Student: The target is the small subunit of 3-isopropylmalate dehydratase from Acidithiobacillus ferrooxidans: MEAFTVVEAVVAPLDRPNVDTDAIIPKQFLKTIERKGLGKHLFDAWRYLERDGKQVNNPDFVLNQPAYAGAQILLARENFGCGSSREHAPWALADYGFRAVIAPSFADIFANNCVQNGILLVRLPMDVVDHLFHEVAANPGYRLRIDLPAQEVQTMGDSRYAFPMDAGHKHKLMHGLDDIQLTLQRDNAIRVYEARRRQTAPWLFRD

The starting binder is a nanobody, numbered sequentially along its chain: DVQLQASGGGSVQAGGSLRLSCVASQNIFSGNTAGWYRQVPGSQRERVALIGRSYISYAGSVEGRFTISRDNAKNSIYLQMNNLKPEDSAVYYCRAFSFFLYWGQGTQVTVSS

This is the structural model for those sequences.
Amino acid sequence: MEAFTVVEAVVAPLDRPNVDTDAIIPKQFLKTIERKGLGKHLFDAWRYLERDGKQVNNPDFVLNQPAYAGAQILLARENFGCGSSREHAPWALADYGFRAVIAPSFADIFANNCVQNGILLVRLPMDVVDHLFHEVAANPGYRLRIDLPAQEVQTMGDSRYAFPMDAGHKHKLMHGLDDIQLTLQRDNAIRVYEARRRQTAPWLFRD
Amino acid sequence: DVQLQASGGGSVQAGGSLRLSCVASQNIFSGNTAGWYRQVPGSQRERVALIGRSYISYAGSVEGRFTISRDNAKNSIYLQMNNLKPEDSAVYYCRAFSFFLYWGQGTQVTVSS
């Protein structure tokens, strides 16, 4: 998965609290085991309309607006990712092109699934999130800079907002590691240590 | 579907006042960003005022003269326009921001010298 260091991107505003996993990826799309292609089903119930038996874009839905084309940062209200656990939700977000979600709070199970799939969740105070919605509304195409090493969100007006991050989750995201790659990294460090000890203390490794 | 109805436009002399109202058919203003925009023929719509949960902002040209407010019980936002100038003449539109983006129909404001 792609490493996360600094992302500077357009912000798409999803100005609604309690966006649940059914809204993110409807259950009829959960039968696939593949992540590729799920992005076209992201927010399916809101993103598309039916006209004469054909699926068409809903022009009123925020992600179908030209101002937010290519957005990699989703701005949401409280309790994002609530409802049933669905690992397909971060898959759909990532396949669509999102790298981060900014919100005042996230459901715990959704947060764990996002780390495993390279999606950074940025928790900021409600007042800060409301200010960001204001800035995005005032300036369509508004960009933010998310600096994961520094744990800061930087606005176009040079405001800086620190966000908390678990050290283990930060490491996984910064290096693009999944659980298998993290295990291999630790195993390689053990091998390097053992090789150095064989060189400096060969009497410990007698066969 | 959500519908927004803007009203309260009209003709006034410079220095006068008007109050615009925008009524939503559903409760979409509570907890969301909403606002007023205006457009003169041949130009893009410009932001006049925005209201969020804890923030209110104005275009520089109207600050100190215009006041945006919200009444969640009536599903409405308002724009109180004081000390009106001829350059304030435009079609005014209300807008609600949600996961869908909604526009009201315009209401004409004409300010004569």

Where do they meet?

Tutor: The binder's CDR2 lies against a target helix bearing Asp130, His131 and His134. CDR1 reaches target Asp15, and CDR3 meets target Trp46 and the loop around Phe61. Every structure and binding outcome here is computed, and none is measured.

Student: Binder Gly52 skims target Asp130 and His134, while binder Tyr55 rests on both and on His131. Do glycine 52 to valine and tyrosine 55 to alanine together weaken or strengthen the grip?

Tutor: They greatly weaken the predicted grip, leaving no reliable pose. Valine may crowd the helix while alanine removes packing, but their effects are not separated.

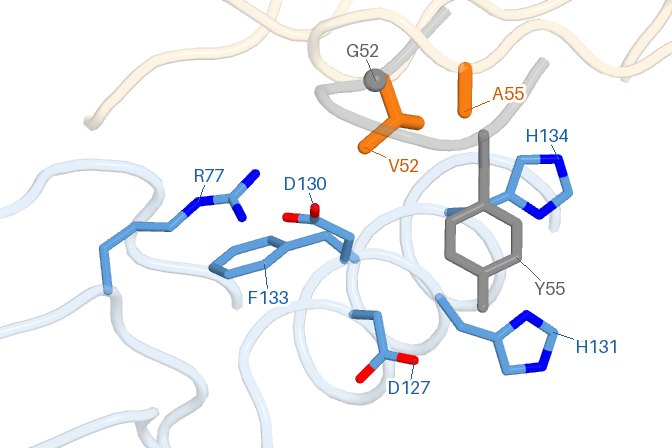
Glycine 52 to valine and tyrosine 55 to alanine near target Asp130, His131 and His134, with old side chains gray, new ones orange and target residues blue. Only one of the repeated predictions is pictured each time, with dashes for its possible hydrogen bonds; the description keeps to bonds found in a majority of the models.

Student: Binder Leu101 touches target Gln65, and its backbone hydrogen bonds to that of Asp60. Is leucine 101 to isoleucine better, worse or the same?

Tutor: About the same in prediction, so the start remains the incumbent, our best design so far. Isoleucine keeps both contacts and adds target Val62, apparently an equivalent greasy filler.

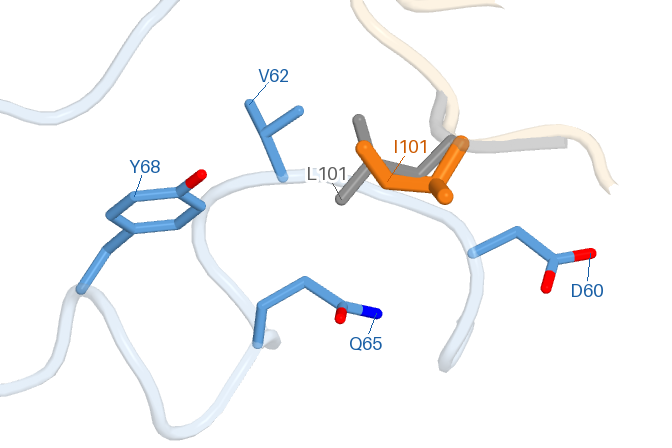
Leucine 101 to isoleucine beside target Asp60, Val62 and Gln65.

Student: Binder Leu50 sits against target Ala137 and Ala138. With leucine 50 to phenylalanine, would the design lose grip?

Tutor: Yes, its predicted grip loosens. The ring adds target His134, but binder Arg47 leaves Ala138, suggesting that the extra bulk displaces a neighbor.

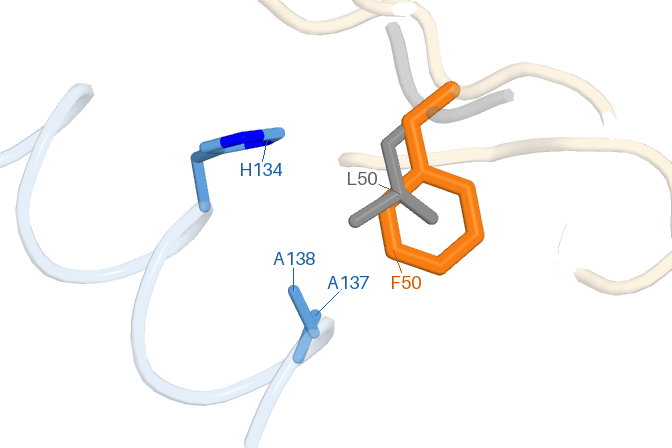
Leucine 50 to phenylalanine beside target His134, Ala137 and Ala138.

Student: Back at binder Leu101, against target Asp60 and Gln65, does leucine 101 to glycine bring stronger binding?

Tutor: No, predicted binding weakens sharply, with no trustworthy pose. Glycine offers no side chain to pack and may make the loop too flexible.

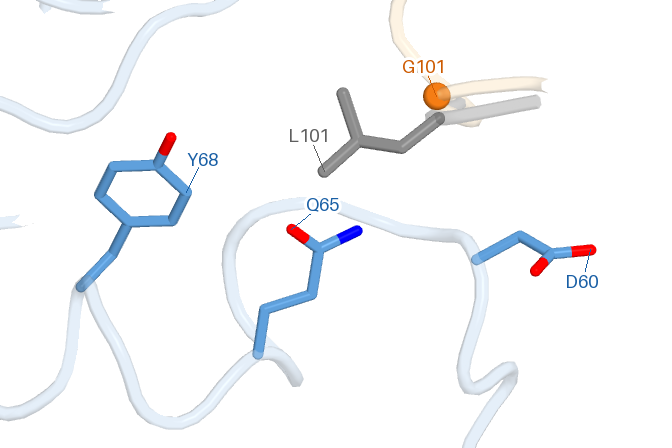
Leucine 101 to glycine near target Asp60 and Gln65.

Student: Binder Ser54 hydrogen bonds to target Asp130 through side chain and backbone. Binder Phe99 contacts target Leu14, Arg16, Trp46 and Phe61, and pairs backbones with Val62. What do serine 54 to lysine and phenylalanine 99 to methionine do to the grip?

Tutor: They strengthen it in prediction, and both enter the new incumbent. Lys54 keeps the backbone bond and forms a salt bridge with target Asp127, while Met99 preserves the ring's contacts. Charge pairing or methionine's flexibility could each explain the gain.

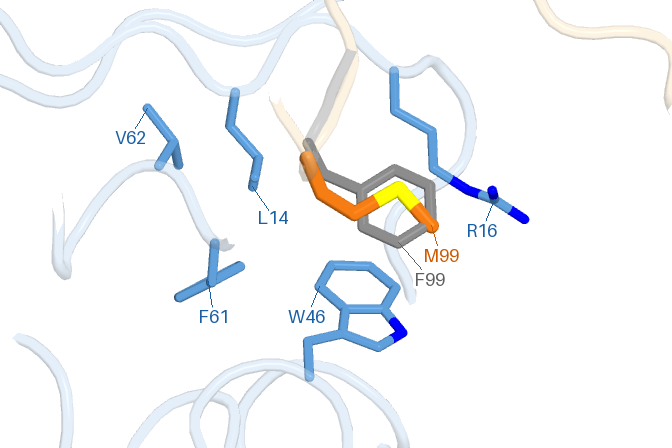
Phenylalanine 99 to methionine among target Leu14, Arg16, Trp46, Phe61 and Val62.

Student: Binder Ile56 only grazes target His134. How does isoleucine 56 to threonine compare with the incumbent?

Tutor: Predicted binding is much the same, so the incumbent stays. Threonine also just grazes His134. Binder Lys54 loses its salt bridge, which hints that the bridge is dispensable.

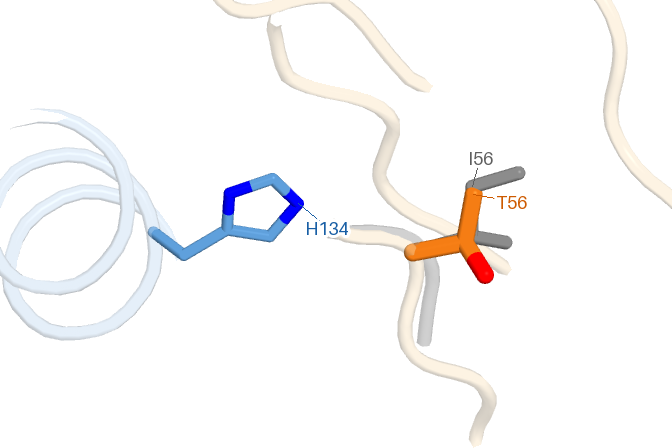
Isoleucine 56 to threonine near target His134.

Student: Binder Tyr55 covers target Asp130, His131 and His134. Would tyrosine 55 to serine cost grip?

Tutor: No, the modelled grip is about level, and the incumbent stands. Serine retains only His134, the Lys54 bridge goes, and binder Phe100 leaves target Asn58. The ring seems less essential than its contacts suggest.

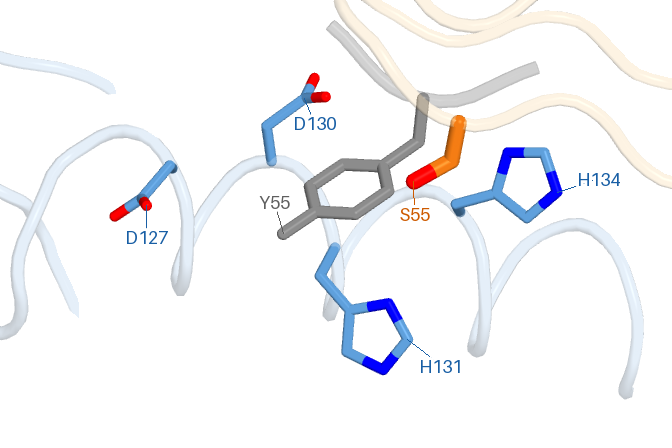
Tyrosine 55 to serine beside target Asp130, His131 and His134.

Student: Does leucine 101 to phenylalanine, beside target Asp60 and Gln65, give stronger binding?

Tutor: No, predicted binding roughly matches the incumbent, which stays. The ring keeps those contacts and adds target Val62 and Tyr68, while binder Ser57 stops packing against target His134. There seems to be room for bulk without a reward for it.

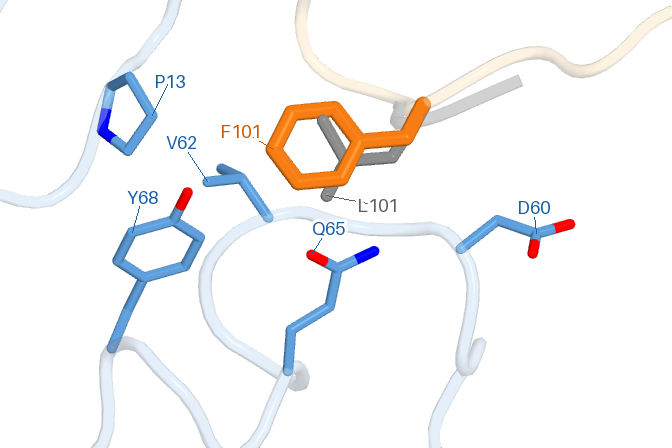
Leucine 101 to phenylalanine beside target Val62, Gln65 and Tyr68.

Student: Binder Thr33 hydrogen bonds to target Asp15, and binder Gly52 lies close to target Asp130 and His134. Do threonine 33 to tyrosine and glycine 52 to aspartate weaken or strengthen the grip?

Tutor: They weaken it severely in prediction, and no dependable pose emerges. Tyrosine may be too large, and aspartate may crowd or repel Asp130. Either could be responsible.

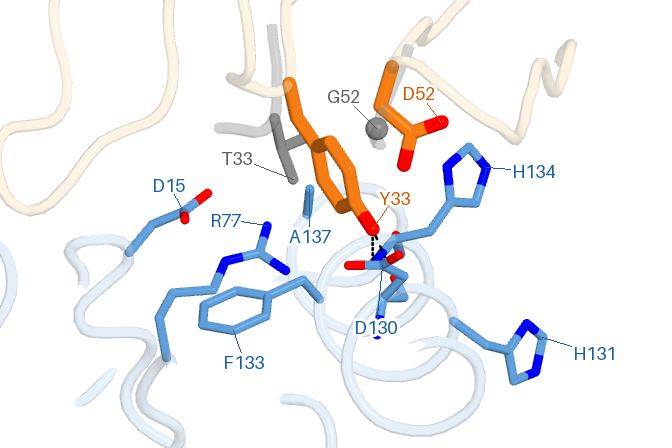
Threonine 33 to tyrosine and glycine 52 to aspartate near target Asp15, Asp130 and His134.

Student: Binder Met99 nestles against target Leu14, Arg16, Trp46 and Phe61, and binder Leu101 against Gln65. Is methionine 99 to phenylalanine with leucine 101 to asparagine better, worse or the same?

Tutor: Far worse by prediction, without a credible pose. Phe99 is tolerated in the starting design, so suspicion falls on the polar Asn101, though it is not tested alone.

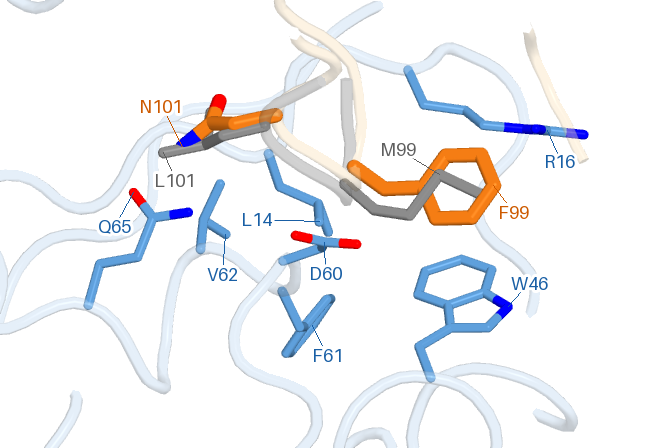
Methionine 99 to phenylalanine and leucine 101 to asparagine near target Trp46, Phe61 and Gln65.

Student: Binder Thr33 bonds to target Asp15, and binder Ser98 brushes target Pro13, Asp15 and Arg16. Would threonine 33 to serine plus serine 98 to tyrosine loosen the grip?

Tutor: Yes, the computed grip loosens. Ser33 loses the hydrogen bonds, Tyr98 leans on Arg16, and binder Met99 leaves target Phe61. The new ring may shift CDR3, but this pair alone cannot establish that.

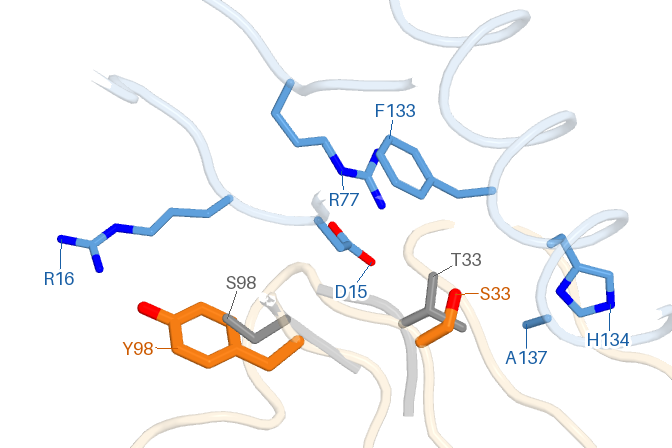
Threonine 33 to serine and serine 98 to tyrosine near target Asp15 and Arg16.

Student: Does leucine 101 to aspartate, where the binder meets target Asp60 and Gln65, bring stronger binding?

Tutor: No, predicted binding falls steeply, and the pose is uncertain. A negative charge near Asp60, in place of nonpolar packing, is the likely trouble.

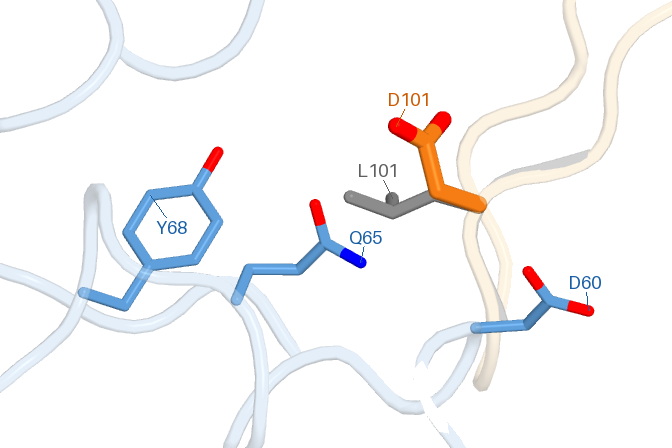
Leucine 101 to aspartate, laid onto the earlier design's pose, near target Asp60 and Gln65.

Student: Binder Phe97 rests on target Ala137. Does phenylalanine 97 to leucine weaken or strengthen the grip?

Tutor: It weakens the predicted grip. Leucine still reaches Ala137, but binder Asn32 leaves target Asp15 and binder Phe100 leaves target Asn58. The ring perhaps braces the surrounding loops.

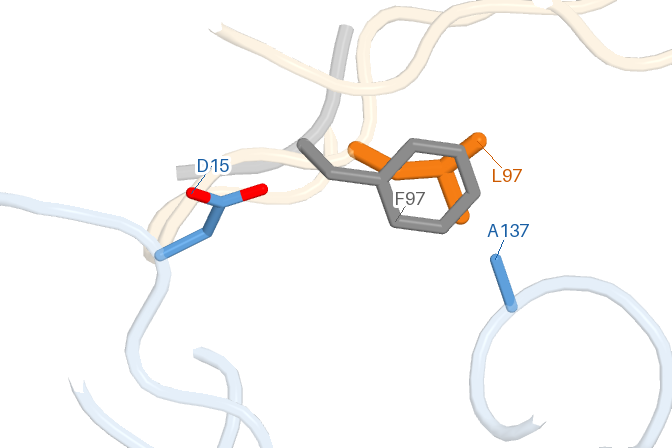
Phenylalanine 97 to leucine near target Asp15 and Ala137.

Student: Returning to binder Tyr55, over target Asp130, His131 and His134, how does tyrosine 55 to asparagine compare?

Tutor: Far worse in prediction. Asparagine keeps only His134, and the Lys54 bridge disappears. Serine shares those losses without the penalty, so the contacts do not explain this result.

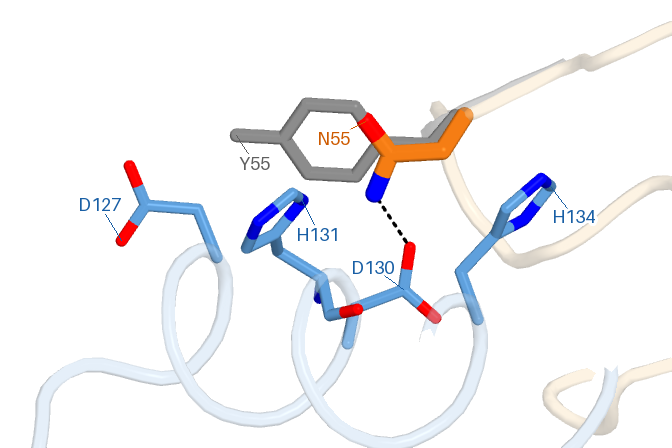
Tyrosine 55 to asparagine beside target Asp130, His131 and His134.

Student: Would threonine 33 to serine alone, at the binder's hydrogen bonds to target Asp15, cost grip?

Tutor: No, the predicted grip is essentially unchanged, and the incumbent holds. Serine only skims Asp15, binder Asn32 leaves it, and binder Arg53 loses its backbone bond to target Asp130. This implicates Tyr98, alone or in combination, in the earlier pair's decline.

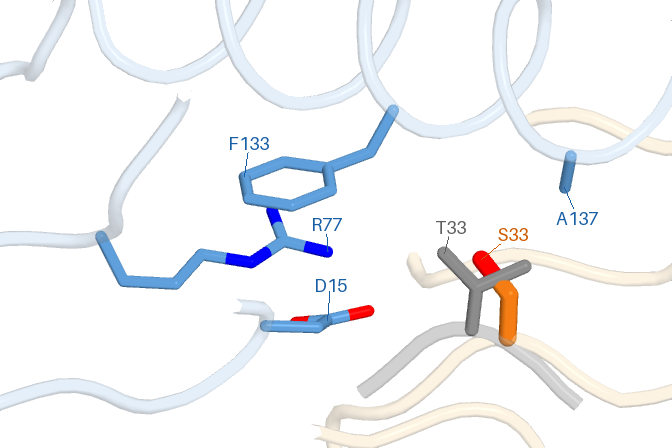
Threonine 33 to serine near target Asp15 and Arg77.

Student: Binder Gly52 makes only glancing contact with target Asp130 and His134. Does glycine 52 to tyrosine strengthen binding?

Tutor: No, predicted binding is much weaker, with no convincing pose. Every design replacing this glycine behaves that way, suggesting little room or a backbone shape that needs glycine.

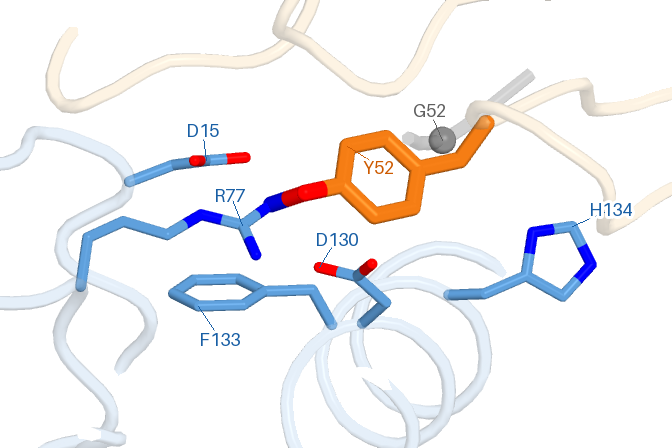
Glycine 52 to tyrosine near target Asp130, Phe133 and His134.

Student: Binder Ser57 touches and hydrogen bonds to target His134. Does serine 57 to glycine weaken or strengthen the grip?

Tutor: It strengthens the predicted grip, and Gly57 joins the incumbent. Glycine hardly meets His134, but binder Thr33 gains a hydrogen bond to target Arg77, binder Tyr37 to the backbone of target Ala137, and the backbone of binder Tyr55 to target Asp130. Some packing is lost, including binder Met99 against target Leu14. Removing the side chain may let the binder settle differently.

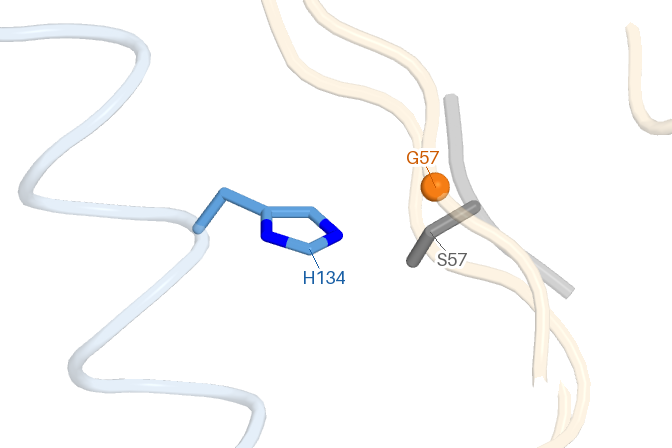
Serine 57 to glycine beside target His134.

Student: Binder Lys54 now holds only its backbone bond to target Asp130. Is lysine 54 to tyrosine better, worse or the same?

Tutor: Better in prediction, making it the incumbent. Tyrosine keeps that bond and lies across target Met126, Asp127 and Asp130. Binder Arg47 gains a hydrogen bond to target His134, and binder Leu101 reaches target Val62. A broad ring probably suits this helix surface better than an unpaired lysine.

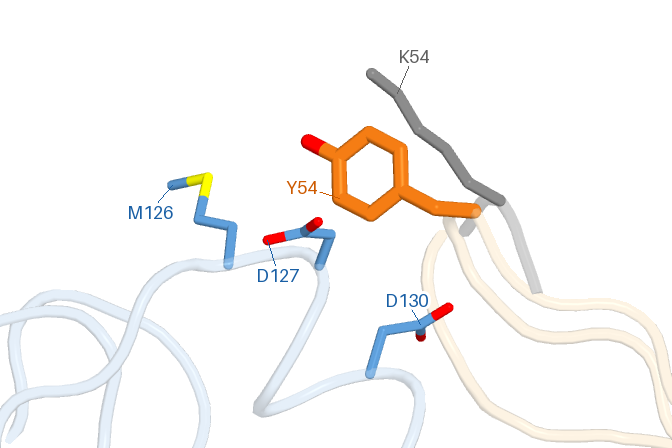
Lysine 54 to tyrosine beside target Met126, Asp127 and Asp130.

Student: Which design is best overall?

Tutor: That one, carrying Tyr54, Gly57 and Met99. It has a confidently modelled interface and far better predicted binding than the start: DVQLQASGGGSVQAGGSLRLSCVASQNIFSGNTAGWYRQVPGSQRERVALIGRYYIGYAGSVEGRFTISRDNAKNSIYLQMNNLKPEDSAVYYCRAFSMFLYWGQGTQVTVSS

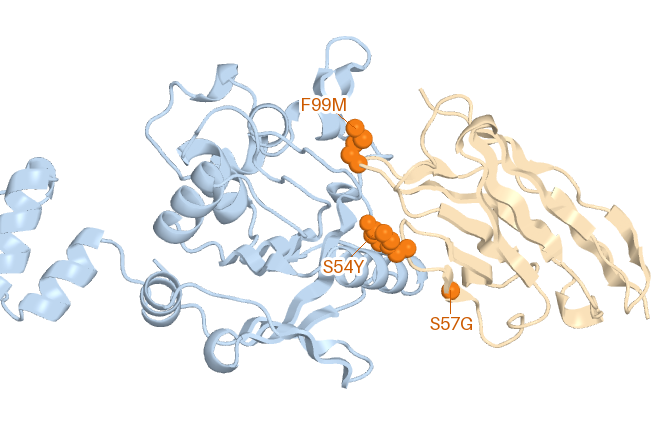
The final complex, with target pale blue, binder pale orange and side chains differing from the start as orange spheres.

Student: What does this target want from a binder?

Tutor: Along the target helix, the predictions favor backbone hydrogen bonds from binder positions 53 to 55 to Asp130, tyrosine at 54, and glycine at 52 and 57. Binder Leu50 and Phe97 cover target Ala137, and each fares better than its tested replacement. Threonine or serine serves at 33, near target Asp15.

Around target Trp46 and Phe61, they favor nonpolar side chains, Met99 and Phe100, with the backbones of binder 99 and 101 paired to target Val62 and Asp60. Position 101 needs a sizable hydrophobic residue: leucine, isoleucine or phenylalanine.

They argue against replacing Gly52, against asparagine at 55, against glycine or aspartate at 101, and probably against asparagine at 101 and tyrosine at 98. Extra contacts alone do not guarantee better predicted binding.